The target was a pentapeptide repeat-containing protein from the Terrabacteria group.

Target sequence: MTKKLKDKDLRATDFRGAYLIAADMRNTDLRAVNFIGADLRDTDFSGANLSTSMYLTQMQINSAKGDVKTLLPSHIQRPSHWIN

Starting nanobody, numbered sequentially along the chain: DVQLVESGGGLVQPGGSLRLSCAASGRTISTDAMGWFRQAPGKAREFVVAIDSRGRTRDAVSLEGRFTISRDNAKNTVYLQINSLRPEDTAVYYCASDPSPIGSGGDADVLYDYWGQGTLVTVSS

Predicted structure:
């Protein structure tokens, strides 16, 4: 069962160790969220605001989905497979 | 329809113990992660403990190990054992289910899809 969190304000949520595989997180506000150890494979961050999310790794984001509107922390490069 | 029904709440003295039950119907919870949350008057709902589908548990560190979750899959039921009760443990206790394929037992309430109505635990002061 896929988590459906689209459009939610999730600022400062503690997602440490969370299984968010294939979760729908489109258009969410994820500022100050803690993603340590979270499994983000195929999580859809299209339109999401991750700009101040804490402890995100490049590998977590590379395993996820997003688009050109996804806002990322400054240390994270937008994966090239994110189109649109 | 999926229902989670908590029971076992009541009035207890400080230092006492209480066991809460959460009976599930409408789905088999053996592959779900299950969690207990609580909400004191005027406070945000907070994580207490969780158990994943493999039986591994996670608890809120601030609760100092006084809260233990267990499951009985044959009865489709989870339990919360509360020991060394304190007045600050007074709250409505909620059972919640995370039915994801590999239930994580995470401490964020947004991860749980199904919730009970809660059972009140009052610890006399």
């Amino acid at each position: 069962m896929t988590k459906k969190l689209k459009d939610k304000d999730l600022r400062a949520t503690d997602f440490r160790g969370a299984y968010l595989i294939a979760a729908d997180m489109r258009n969410t506000d994820l500022r100050a969220v803690n993603f340590i150890g979270a499994d983000l494979r195929d999580t859809d961050f299209s339109g999401a605001n991750l700009s101040t999310s804490m402890y995100l790794t490049q590998m977590q984001i590379n395993s996820a989905k997003g688009d050109v509107k996804t806002l990322l922390p400054s240390h994270i490069q937008r994966p090239s497979h994110w189109i649109n | 329809d999926v229902q989670l029904v908590e029971s076992g709440g009541g009035l207890v003295q400080p230092g006492g113990s209480l066991r809460l039950s959460c009976a599930a119907s409408g789905r088999t919870i053996s592959t779900d992660a299950m969690g207990w949350f609580r909400q004191a008057p005027g406070k945000a709902r907070e994580f207490v403990v969780a158990i994943d589908s493999r039986g591994r548990t996670r608890d809120a560190v601030s609760l100092e190990g006084r809260f233990t979750i267990s499951r009985d899959n044959a009865k489709n039921t989870v339990y919360l054992q509360i020991n060394s009760l304190r007045p600050e443990d007074t709250a409505v206790y909620y059972c919640a289910s995370d039915p994801s394929p590999i239930g994580s037992g995470g401490d964020a309430d947004v991860l749980y899809d199904y919730w009970g109505q809660g059972t009140l635990v009052t610890v006399s002061s």

Every structure and binding outcome here was computed, and none was measured.

## Mutant 1

V110A with D113P, both in the nanobody's CDR3 loop, was predicted to bind more weakly than the starting design, which remained the incumbent. Val110 had rested against target Leu10, while Asp113 had no steady partner. Alanine offers less nonpolar surface and proline restricts the backbone, so either could have mattered. The mutant could not be placed reliably on the target.

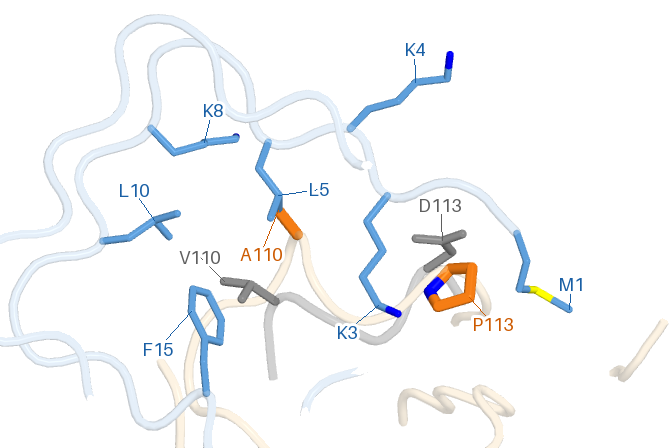
V110A and D113P near target Lys3 and Leu10, with old side chains gray, new ones orange and target residues blue. Throughout, dashed lines are the polar contacts of just the one model drawn; the discussion ignores those that don't recur across predictions.

## Mutant 2

The calculation disfavored S100R with A108H, also in CDR3. Ser100 had grazed target Met1 and Lys3, and Ala108 had brushed target Thr13. Both replacements are bulkier, and arginine would bring positive charge near a lysine, but with no dependable pose, crowding and repulsion remained guesses.

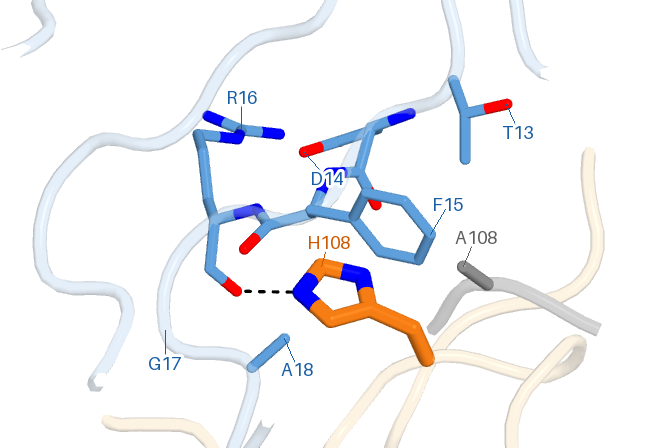
A108H beside target residues Thr13 to Ala18.

## Mutant 3

L111I was predicted to be tolerated, with about the same binding, and was not kept. Leu111, in CDR3, lay against target Phe15 and made a backbone hydrogen bond to target Lys3. Isoleucine preserves size and hydrophobicity, which may explain the tolerance, though its placement was uncertain.

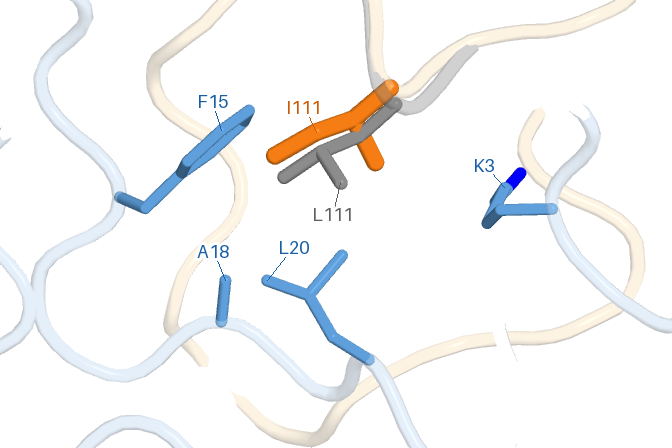
L111I laid onto the incumbent's pose, near target Lys3, Phe15, Ala18 and Leu20.

## Mutant 4

The CDR3 pair S100D and Y112H left predicted binding about the same, so the incumbent stayed. Like serine, Asp100 only skimmed target Met1 and Lys3, forming no salt bridge despite its charge. Neither residue at 112 engaged the target steadily. Binder Leu111 gained packing against Lys3, to no evident benefit.

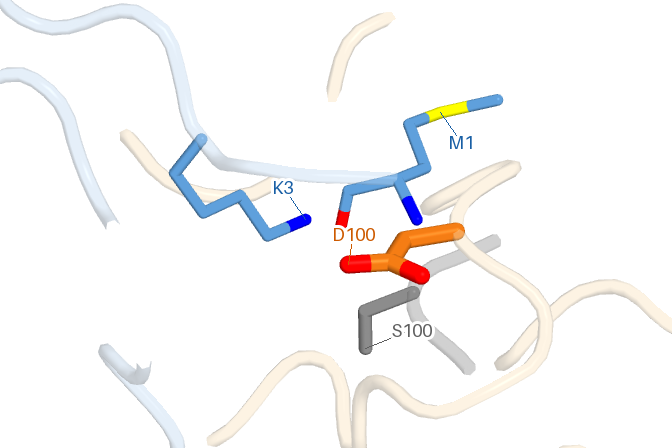
S100D near target Met1 and Lys3.

## Mutant 5

Combining S104Y and L111S gave a nanobody predicted to bind worse. Ser104, in CDR3, had no consistent contact to lose, but a small polar serine at 111 would poorly replace leucine against target Phe15. That was a plausible cause, although no trustworthy pose emerged and the mutations were not separated.

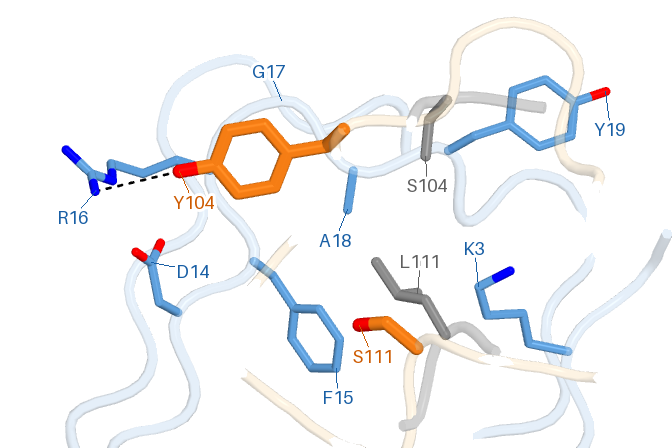
L111S and S104Y, with target Lys3, Phe15 and Tyr19.

## Mutant 6

P99I with D113F was predicted to be damaging. Pro99, early in CDR3, had lightly touched target Met1, and Asp113 had no stable contact. Losing proline's rigidity may have unsettled the loop, but the modelled complex was too uncertain to blame either mutation.

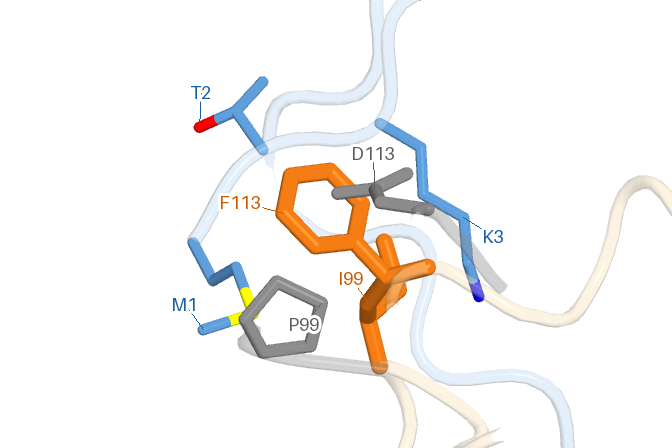
D113F and P99I beside target Met1, Thr2 and Lys3.

## Mutant 7

S104I with L111Y was predicted to bind more weakly, and the starting design remained the incumbent. Position 104 had made no lasting contact, whereas tyrosine put a larger, polar-tipped ring where leucine had met target Phe15. It may have fitted poorly, though no reliable pose was available to show this.

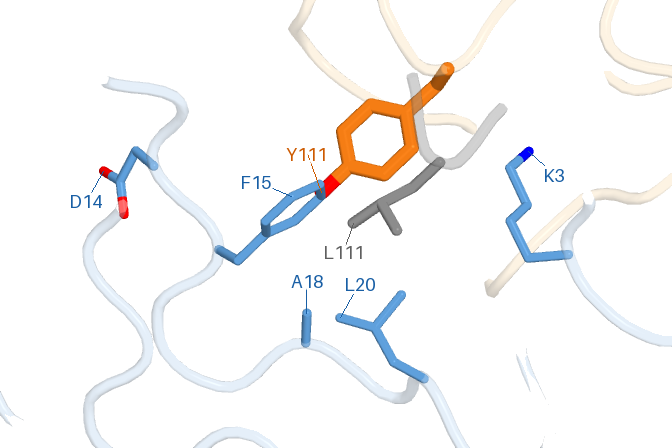
L111Y near target Lys3, Phe15, Ala18 and Leu20.

## Mutant 8

The mutant carrying S104Q and D107Y was predicted to bind far more tightly and became the incumbent. Asp107, in CDR3, had sat close to target Asp14, pairing two negative charges. Tyr107 instead packed against Asp14 and Arg16, so it probably relieved repulsion while adding contact surface. Gln104 only brushed target Gly17 and Tyr19, though its share was not isolated.

Elsewhere, binder Ser100 gained a hydrogen bond to target Lys3 and packing against Tyr19, and binder Val110 reached target Leu5.

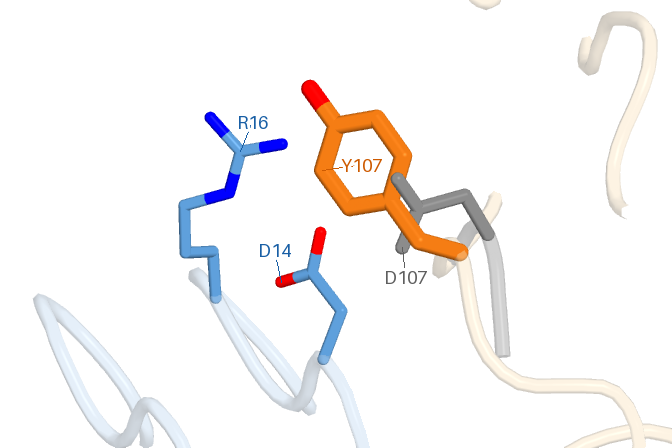
D107Y beside target Asp14 and Arg16.

## Mutant 9

D113F alone was favored by the calculation and was carried forward. In the incumbent, Asp113 had formed a salt bridge with target Lys3; Phe113 gave this up to lie against target Met1. Binder Leu111 also exchanged its backbone hydrogen bond to Lys3 for packing against that residue.

Nonpolar contact apparently outweighed the lost polar bonds. Mutant 6 had included D113F too, but alongside P99I and on the starting sequence, so companion mutations and background can obscure a useful change.

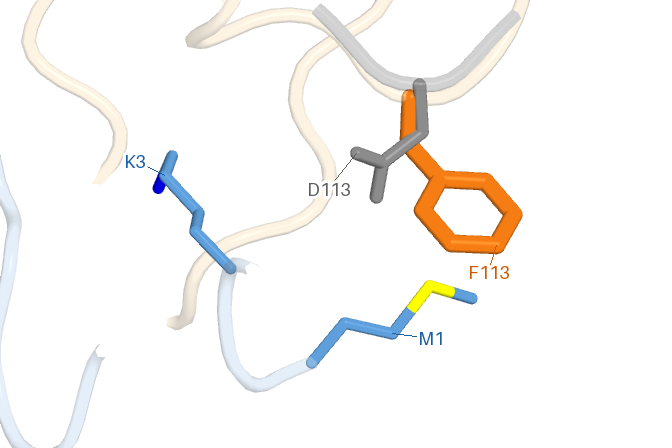
D113F near target Met1 and Lys3.

## Mutant 10

S100F with Y107D was predicted to bind far worse. Phenylalanine could not reproduce the hydrogen bond from the Ser100 hydroxyl position to target Lys3, and aspartate removed the ring that had covered target Asp14 and Arg16. Both changes could have contributed, and the binding arrangement was left unresolved.

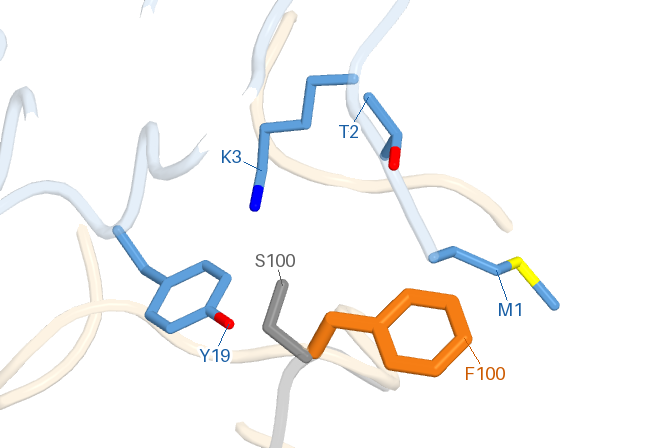
S100F laid onto the incumbent's pose, near target Met1, Lys3 and Tyr19.

## Mutant 11

The calculation strongly disfavored Q104T with Y107D. Thr104 packed against target Gly17 and hydrogen-bonded to its backbone, where glutamine had made only glancing contact. Asp107 still touched target Asp14, but restored the like-charge pairing and lost the packing on Arg16. Both mutants that restored Asp107 fell sharply, suggesting that this position was the main cause.

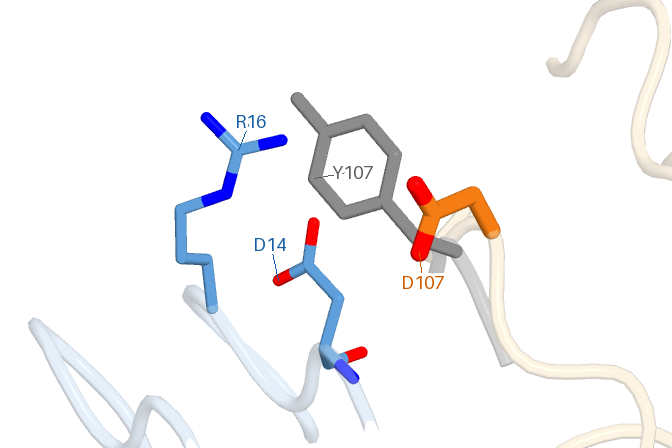
Y107D beside target Asp14 and Arg16.

## Mutant 12

Weaker binding was predicted for I102H with Y107R. At CDR3 position 102, histidine grazed target Tyr19 just as isoleucine had. Arg107 kept tyrosine's packing against target Asp14 and Arg16, but brought positive charge close to Arg16. With opposite charges side by side, this patch seemed to suit a neutral ring better than either charge.

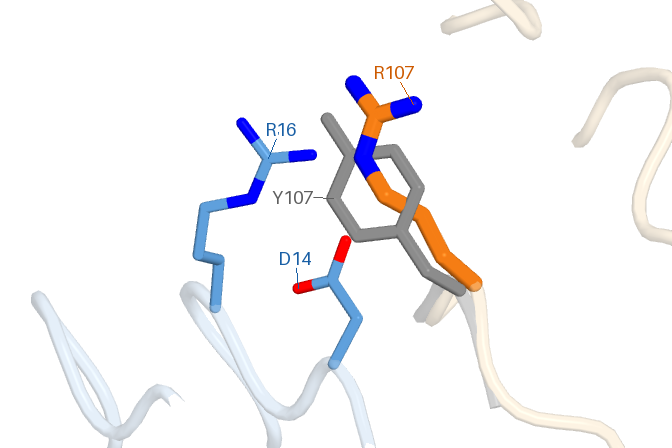
Y107R beside target Asp14 and Arg16.

## Mutant 13

I102M with A108V was predicted to be damaging. Met102 lost the faint contact with target Tyr19. Ala108 now sat against target Phe15, and valine kept that contact while adding target Thr13. The extra contact did not explain the decline, although a branched side chain might have strained the loop.

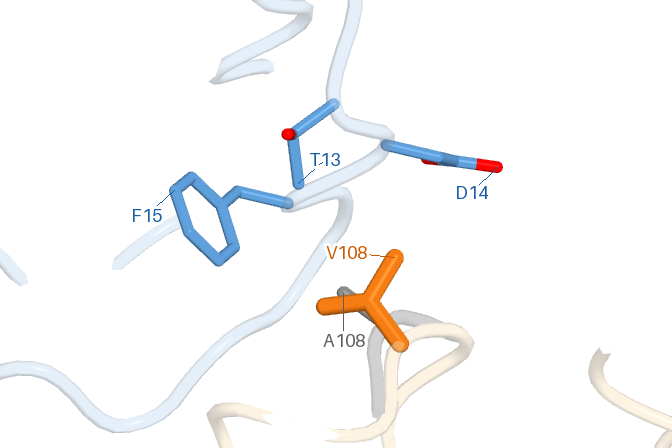
A108V near target Thr13, Asp14 and Phe15.

## Mutant 14

S100F with Q104T was predicted to bind worse than the incumbent. Phe100 spread across target Met1, Thr2 and Lys3, but lost serine's hydrogen bond to Lys3 and its packing against Tyr19. Binder Pro99 also lost its packing on Met1. Thr104 again bonded to the target Gly17 backbone, which apparently could not offset these losses.

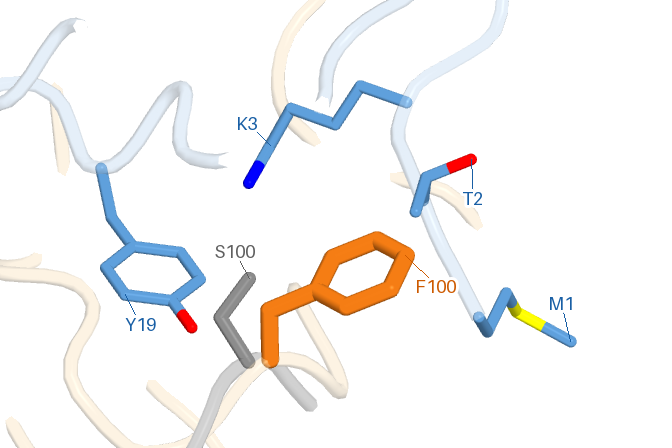
S100F near target Met1, Thr2, Lys3 and Tyr19.

## Mutant 15

The CDR3 pair I102D and G103S was predicted to be advantageous and was kept in the new incumbent. Asp102 lost isoleucine's slight contact with target Tyr19, while Ser103 brushed Tyr19 where glycine had no steady contact. Binder Pro101 stopped packing against that tyrosine. These contacts did not account for the gain; serine may have restrained the loop, but neither mutation was tested alone.

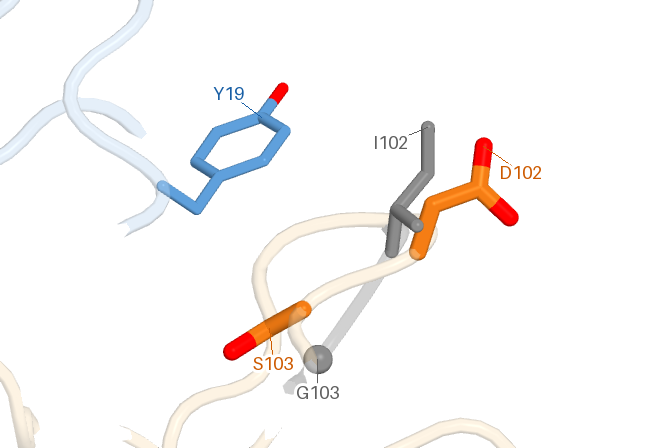
I102D and G103S near target Tyr19.

## Mutant 16

L111S with F113Y was predicted to bind much more weakly. Leu111 had nestled among target Lys3, Phe15, Ala18 and Leu20, whereas serine only skimmed the first three. Tyr113 preserved the packing on target Met1, and binder Pro101 regained Tyr19. Underfilling the largely hydrophobic site around 111 was therefore the likelier cause, consistent with mutant 5.

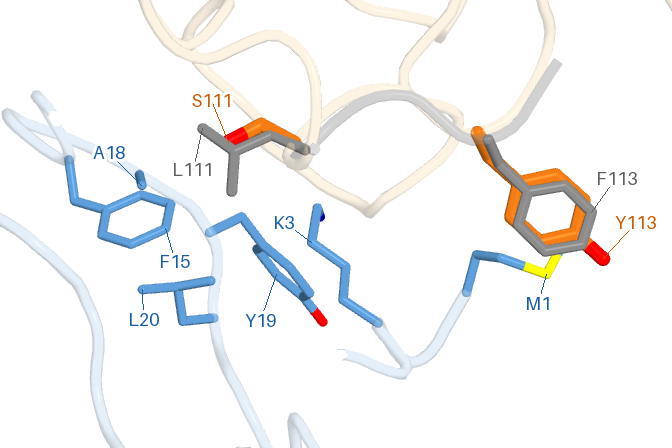
L111S and F113Y, with target Met1, Lys3, Phe15, Ala18 and Leu20.

## Mutant 17

Y114I, at the end of CDR3, was disfavored by the calculation. Tyr114 had just reached target Met1, and isoleucine made no steady contact, although binder Phe113 gained packing against target Thr2 and Lys3. So small a loss hardly explained the result; the tyrosine may have helped support the loop.

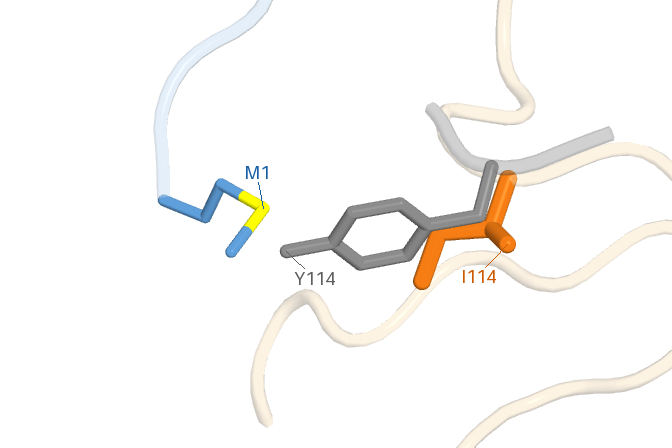
Y114I near target Met1.

## The resulting nanobody

The best design was mutant 15, carrying I102D, G103S, S104Q, D107Y and D113F. It was predicted to bind far better than the starting design, with a confidently modelled interface.

Final sequence: DVQLVESGGGLVQPGGSLRLSCAASGRTISTDAMGWFRQAPGKAREFVVAIDSRGRTRDAVSLEGRFTISRDNAKNTVYLQINSLRPEDTAVYYCASDPSPDSQGGYADVLYFYWGQGTLVTVSS

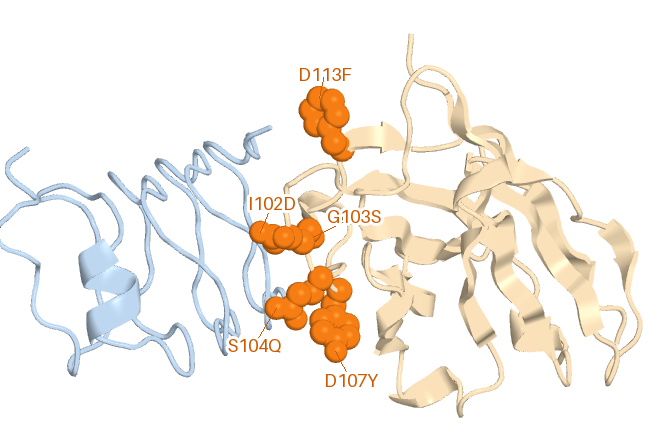
The final complex, with the target pale blue, the nanobody pale orange and the mutated side chains as orange spheres.

The predictions favored a CDR3 that covered the target's N-terminal loops with mostly neutral side chains. Binder position 107 suited an aromatic ring across target Asp14 and Arg16. Position 111 suited a leucine-sized hydrophobe among target Lys3, Phe15, Ala18 and Leu20, supported by Val110 against target Leu5, Leu10 and Phe15 and a small Ala108 against Phe15. Binder Phe113 and Pro99 covered target Met1. Target Lys3 took a salt bridge from binder Asp98 and a hydrogen bond from the compact Ser100, which also met target Tyr19.

The calculations argued against losing Tyr114 and, less directly because the mutations came in pairs, against either charge at 107, serine or tyrosine at 111, and bulky residues at 100 or 108. An added contact or hydrogen bond did not by itself signal tighter predicted binding.